# Reading a nanobody interface with a DUF2726 protein

The starting design is a nanobody (VHH) modelled against a DUF2726 domain-containing protein from Alphaproteobacteria. All structures and binding effects here are computed, with none measured.

Target sequence: MNKSETRVFAALERAVSEESPRWRVMAQVSLGEILASPNEEAYRAINSKRVDFLLIDEAGMPLHAIEYQGAGHHQGSAAARDAVKREALRRAEIGYIEVMPGDTPSELKGLITKLVAKQKNGSILPA

Starting nanobody: DVQLVESGGGLVQPGGSLRLSCAASESISRGYLMAWYRQGPGEQRELVAVINSRGNTGYADSVKGRFTISRDNAKNMVYLLMSNLRPEDTAVYYCNRIGYRPWGQGTQVTVSS

This is the structural model for those sequences.
Amino acid sequence: MNKSETRVFAALERAVSEESPRWRVMAQVSLGEILASPNEEAYRAINSKRVDFLLIDEAGMPLHAIEYQGAGHHQGSAAARDAVKREALRRAEIGYIEVMPGDTPSELKGLITKLVAKQKNGSILPA
Amino acid sequence: DVQLVESGGGLVQPGGSLRLSCAASESISRGYLMAWYRQGPGEQRELVAVINSRGNTGYADSVKGRFTISRDNAKNMVYLLMSNLRPEDTAVYYCNRIGYRPWGQGTQVTVSS
């Protein structure tokens, strides 16, 4: 991970610890580590693809892949977003979220808060 | 068709240690994120440790410094070494691949004086 990605990872870990401590964030996850492959050829095709960060829920399910926009540092890397990666994540019902270099820790926490609230999908219970 | 078998649980006194083992088929374990979970009475199953195919690990805050996840890819085995056990570690422990829905039977760990 580069320095910017390390900062984002730390902010995401802190946000998850505060907002949903049973969730886990992992860095630099290959698609082959989280997706089923029907054969060796399919495995090699997806195992070469990575997501910068992965949120995993308390039941052990991958929820969201988070990509740091600008991780490639070139215009070509933005245009080269991998259609295979996005489609594989879509088929697996894993969210695809992009974050920017300028996103603050507060904004990243807000993202996690929103995702946790959406996942619970319920009324607020009396105390 | 369940391809996961957890073992190594038992009754242990507080402060004790146990090593859990997970025998998994190659189709479940090879090259994947593997994890240990636990479920206490009346509680939801929670992830306690995760390990990727390269040996990088992650832990729940409640077990950091006490539990160690490891894997032996050649044997399709995943382990959880639990040290300095506490009564609140009492649970059924499950091993699984991240994102895989079928669960094994689990192995009971009971920490009691």

Numbering is sequential along each chain, without an antibody scheme. The nanobody's CDR1 and CDR2 settle around target strand residue M26 and the short helix spanning G32 to I34. Its CDR3 and framework Y37 meet the target loop around G60. Each design mutates the parent sequence, meaning the best one so far.

## R30Y/G99Q

Q: Binder R30 in CDR1 forms a salt bridge with target E40, and G99 in CDR3 shares a backbone hydrogen bond with target G60. Can you tell whether R30Y/G99Q damages the interface?

A: No, predicted binding holds, and the parent stays. Y30 meets target Y43 through packing and a backbone hydrogen bond, while Q99 rests against target M61 and P62. These gains may offset the lost bonds.

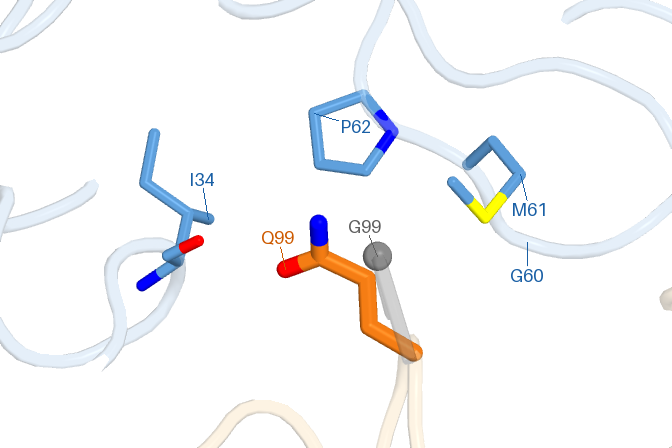
G99Q near target G60, M61 and P62, with the old side chain gray, the new one orange and target residues blue. Each close-up shows one of several predicted models, with close polar atoms joined by dashes; the text goes by what most predictions agree on, which may be fewer bonds.

## R97G

Q: Binder R97 in CDR3 only grazes target I34, L35 and A36. Would you keep R97G or drop it?

A: Drop it; predicted binding suffers. No reliable pose emerges. Such light contacts explain little, though arginine may support CDR3's shape in a way flexible glycine cannot.

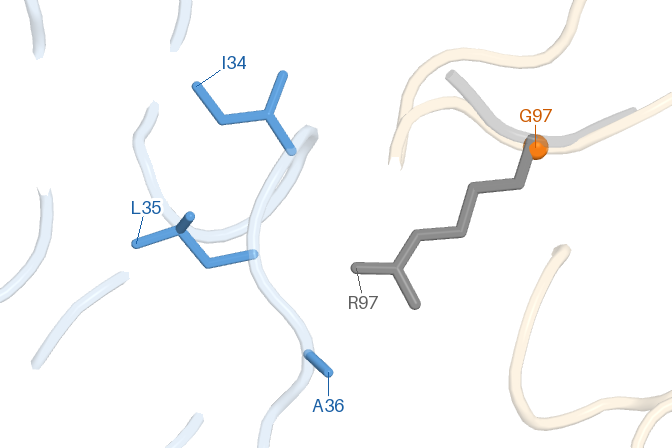
R97G overlaid on the parent's pose, beside target I34, L35 and A36.

## R97Y/I98Y

Q: Next to the lightly engaged R97, binder I98 nestles against target I56, G60 and P62. Could R97Y/I98Y give a tighter hold?

A: No, a looser hold is predicted, and the binder's placement is uncertain. The aromatic rings may crowd CDR3, but either mutation could be responsible.

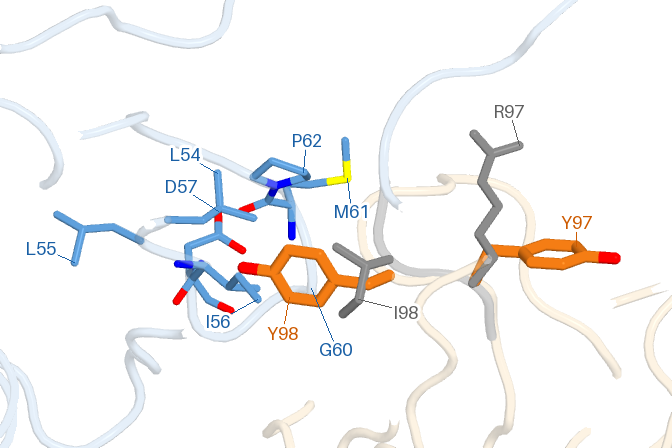
R97Y/I98Y overlaid on the parent's pose, near target I56, G60 and P62.

## L33F

Q: Binder L33 in CDR1 lies against target M26, V29, E33 and I34, sharing a backbone hydrogen bond with that glutamate. Does L33F damage the interface?

A: Yes, binding is expected to suffer. The variant finds no dependable pose. Phenylalanine is hydrophobic too, but its rigid ring may fit this patch poorly.

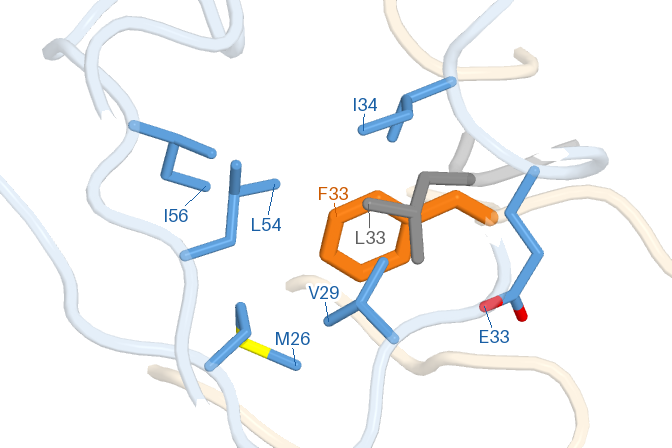
L33F with target M26, V29, E33 and I34.

## G31I

Q: Binder G31 in CDR1 brushes target G32, E33 and Y43. Would you keep G31I or drop it?

A: Drop it; computed binding worsens. With no trustworthy pose, the cause is unclear. The loop may need glycine's small size or backbone freedom.

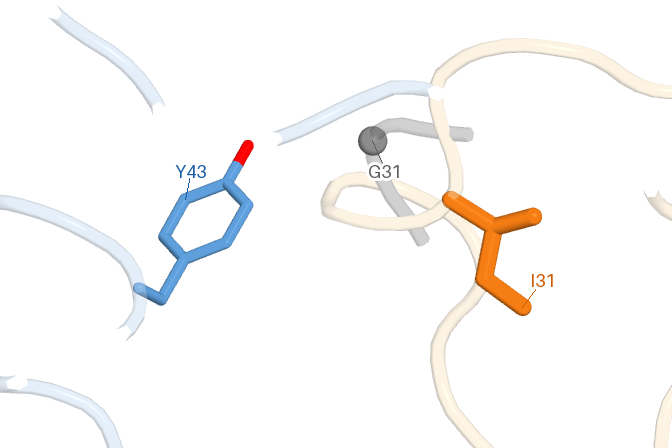
G31I overlaid on the parent's pose, near target Y43.

## N52G

Q: Binder N52 in CDR2 presses against target E33. Could N52G tighten the hold?

A: Yes, a tighter hold is predicted, and this becomes the parent sequence. G52 only skims target M26 and E33, so added contact is not the explanation. Removing the side chain may let CDR2 settle more comfortably.

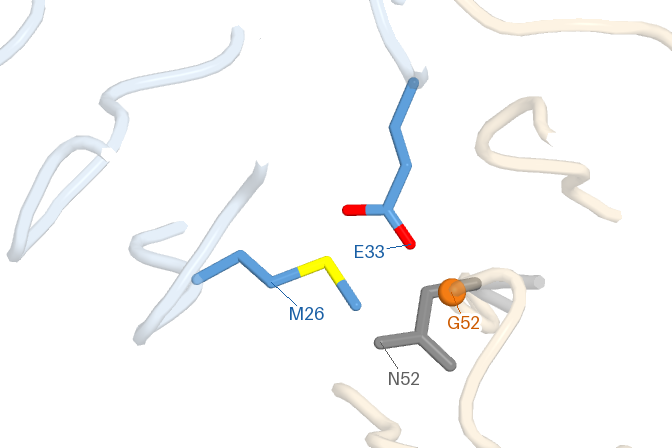
N52G beside target M26 and E33.

## G58N/Y100F

Q: Neither binder G58 in CDR2 nor Y100 in CDR3 touches the target consistently. Can you tell whether G58N/Y100F harms the interface?

A: No, it likely benefits predicted binding, and both mutations join the parent. N58 hydrogen-bonds to target E13 and the backbone of V25, while F100 still makes no lasting contact. Asparagine's amide suits these polar partners and plausibly helps, but neither mutation is tested alone.

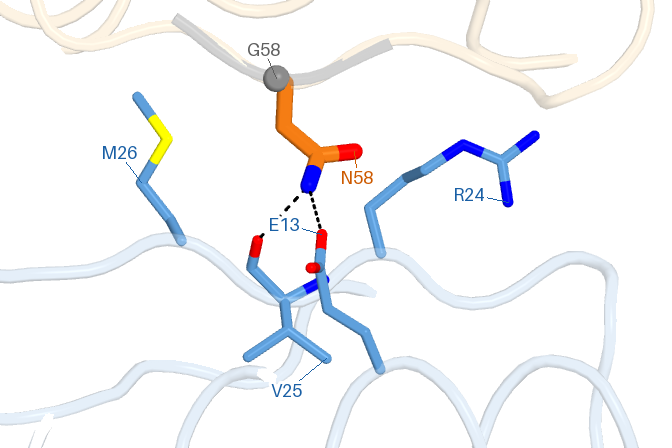
G58N among target E13, R24, V25 and M26.

## G31Y/R54W

Q: Binder G31 grazes target G32, E33 and Y43, while R54 in CDR2 sits near the like-charged target R50. Would you keep G31Y/R54W or drop it?

A: Drop it; predicted binding falls sharply. Y31 packs against target Y43 and makes a backbone hydrogen bond to it, and W54 leans on target R50. These attractive contacts do not explain the loss. As with G31I, replacing glycine may strain CDR1, though W54 could also contribute.

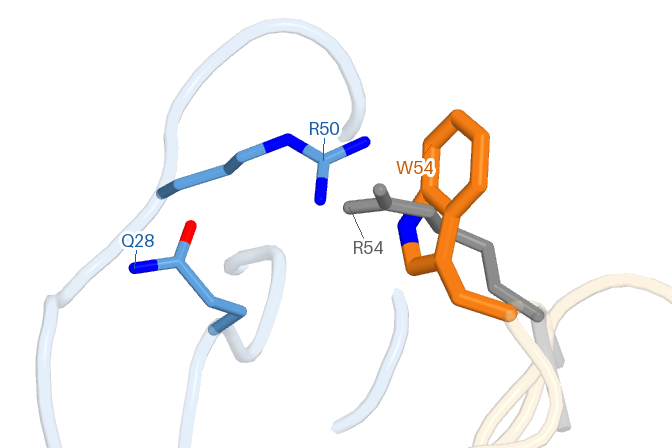
R54W near target Q28 and R50.

## R30H/N58M

Q: Binder R30 pairs with target E40, and N58 hydrogen-bonds to target E13 and V25. Could R30H/N58M strengthen the hold?

A: No, the modelled hold is much looser. H30 hydrogen-bonds to target E40 and also meets Y43. M58 lies against target R24 and M26 but loses asparagine's hydrogen bonds. That loss is a plausible cause, although the mutations cannot be separated.

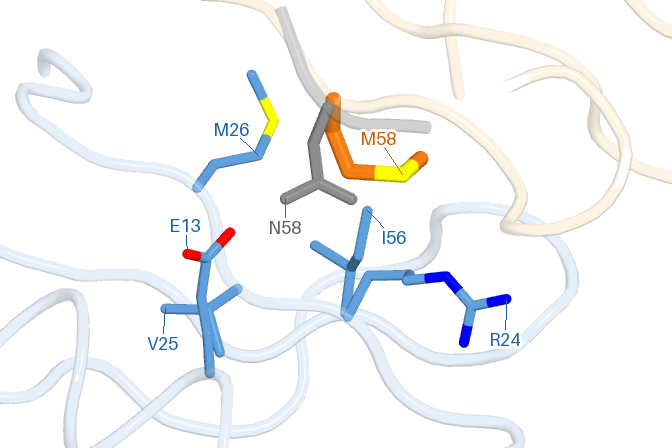
N58M among target E13, R24, V25 and M26.

## L33D

Q: Binder L33 covers target M26, V29, E33 and I34. Does L33D damage the interface?

A: Yes, predicted binding suffers greatly. No convincing pose forms. Aspartate would put a negative charge against hydrophobic side chains and near the target's glutamate, both probably costly.

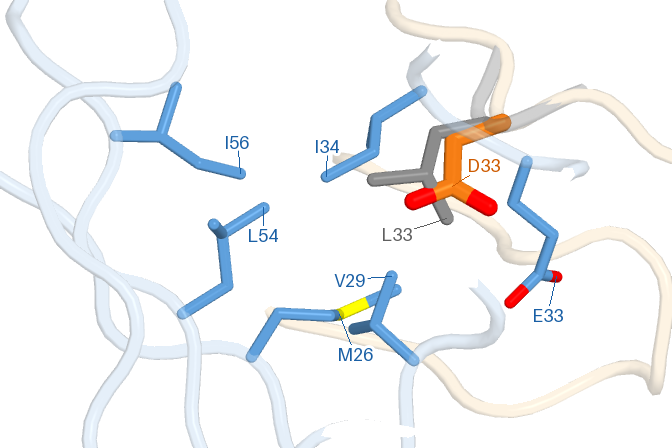
L33D overlaid on the parent's pose, with target M26, V29, E33 and I34.

## S53W/R97K

Q: Binder S53 in CDR2 hydrogen-bonds to target E33 through both side chain and backbone, while R97 skims target I34 to A36. Would you keep S53W/R97K or drop it?

A: Drop it; binding is predicted to be far weaker. W53 retains packing and the backbone bond to target E33 but loses the side-chain bond, and K97 has no persistent contact. Losing serine's hydroxyl or arginine's possible structural support could each matter.

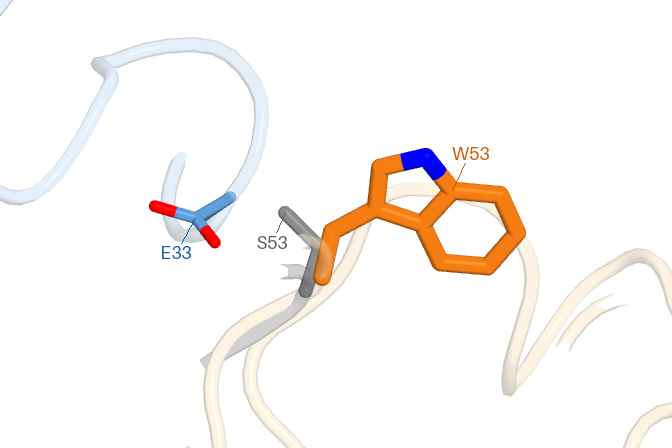
S53W beside target E33.

## L33G

Q: Binder L33 contacts target M26, V29, E33 and I34 and bonds to the backbone of E33. Could L33G give a tighter hold?

A: No, a looser one is expected. The backbone bond survives, but the side-chain packing disappears. New contacts elsewhere, including binder R30 with target Y43, apparently cannot compensate for the uncovered hydrophobic patch.

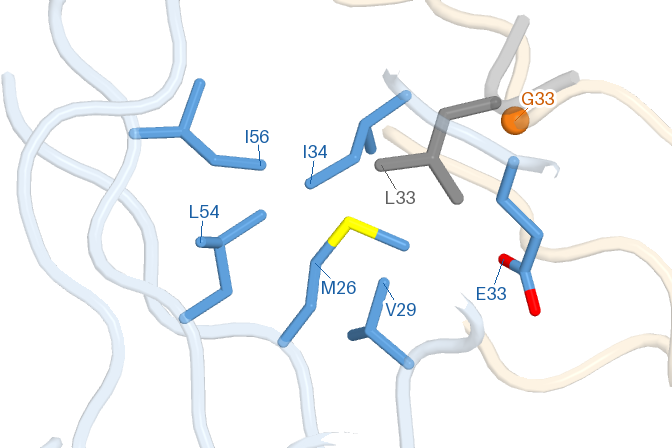
L33G with target M26, V29, E33 and I34.

## L33F with G52, N58 and F100

Q: In the current parent, binder L33 still rests on target M26, V29, E33 and I34. Does L33F damage this interface?

A: Yes, computed binding drops steeply. F33 keeps the same partners and the backbone bond, so the contacts alone do not explain it. A ring may simply be the wrong shape here.

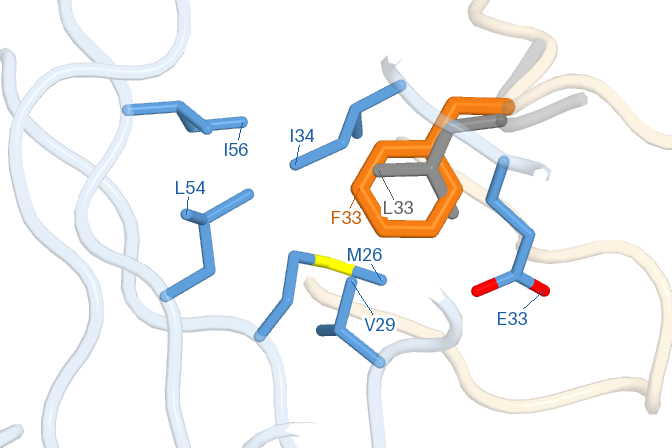
L33F in this parent, with target M26, V29, E33 and I34.

## L33I

Q: Binder L33 sits against that same patch of target M26, V29, E33 and I34. Would you keep L33I or drop it?

A: Keep it; predicted binding improves, making this the parent sequence. I33 preserves the partners and the backbone bond. Isoleucine branches closer to the backbone than leucine, which may improve the fit or steady the loop.

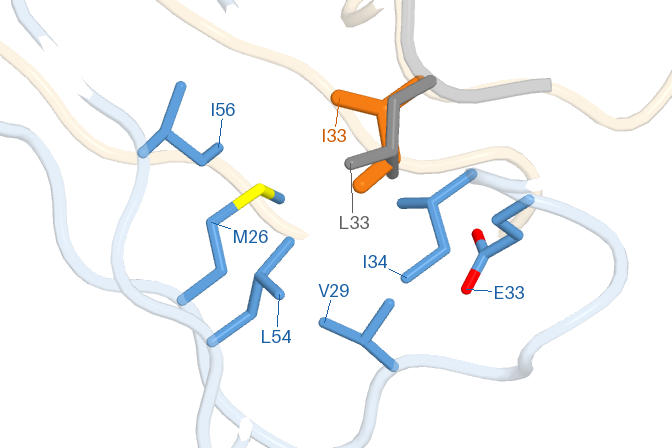
L33I with target M26, V29, E33 and I34.

## I98L

Q: Binder I98 in CDR3 touches target I56, G60 and P62. Could I98L tighten the hold?

A: No, a much looser hold is predicted. L98 still reaches target I56 and G60 but loses P62. Despite new contacts elsewhere, isoleucine's shape seems to fill this site better.

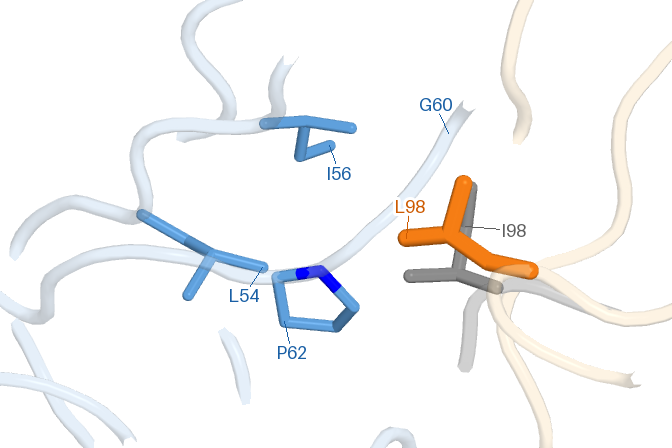
I98L near target I56, G60 and P62.

## Y59E/G99I

Q: Binder Y59 in CDR2 and G99 in CDR3 use their backbones to hydrogen-bond with target R24 and G60, respectively. Can you tell whether Y59E/G99I harms the interface?

A: Yes, modelled binding suffers. Both bonds persist, and I99 adds packing with target I34, M61 and P62. However, binder I33 loses target V29 and its backbone bond to target E33. One or both mutations may shift CDR1 out of place.

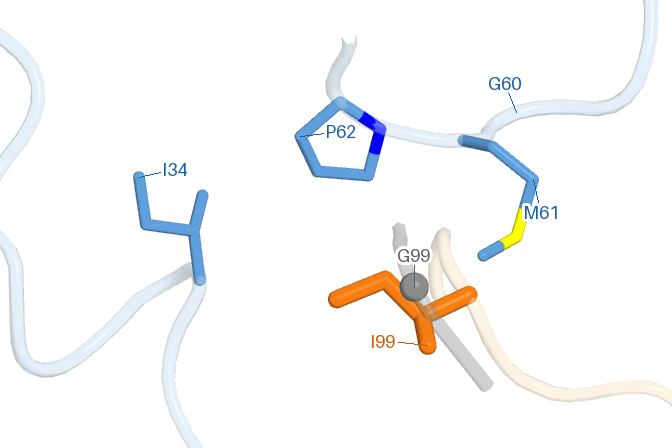
G99I among target I34, G60, M61 and P62.

## I33L/R54S

Q: Binder I33 covers target M26, V29, E33 and I34, while R54 hydrogen-bonds to the backbone of target Q28, close to R50. Would you keep I33L/R54S or drop it?

A: Drop it; predicted binding is far worse. L33 misses target V29, and S54 gives up the Q28 bond, merely brushing target E33. Restoring leucine undoes an earlier gain, and losing arginine's bond may add to the cost despite relieving charge repulsion.

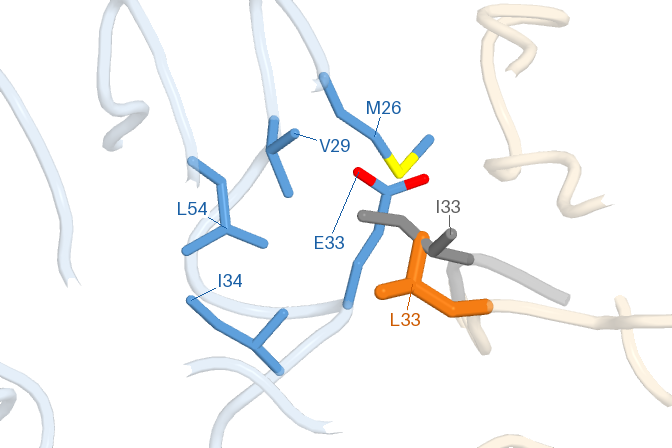
I33L with target M26, V29, E33 and I34.

## The resulting design

The best design carries L33I/N52G/G58N/Y100F. Its predicted binding is far better than the starting design's, with moderate confidence in the modelled interface.

Final nanobody: DVQLVESGGGLVQPGGSLRLSCAASESISRGYIMAWYRQGPGEQRELVAVIGSRGNTNYADSVKGRFTISRDNAKNMVYLLMSNLRPEDTAVYYCNRIGFRPWGQGTQVTVSS

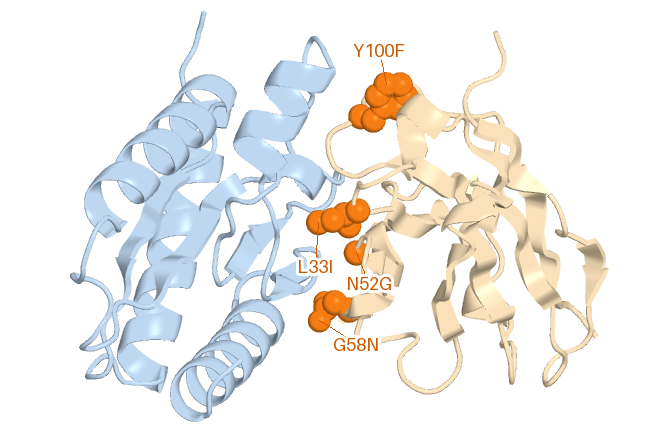
The final complex, with the target pale blue, the binder pale orange and side chains that differ from the start as orange spheres.

## What this target wants

The predictions favor medium-sized, branched hydrophobic side chains at binder positions 33 and 98. I33 covers target M26, V29 and I34, while I98 meets target I56, G60 and P62. Isoleucine beats leucine at both, and an aromatic ring, a negative charge or glycine fares poorly at 33.

In CDR2, the predictions favor glycine at 52 within a polar network: binder S53 bonds to target E33, R54 to Q28, and N58 to E13 and V25. Support for those polar residues is less direct because they change only in paired mutations.

The modelled results also argue for keeping binder G31 and R97 despite their light contacts, and for preserving the backbone bonds from binder I33 to target E33 and binder G99 to target G60. They discourage adding bulk merely to gain contacts, especially at the expense of hydrogen bonds.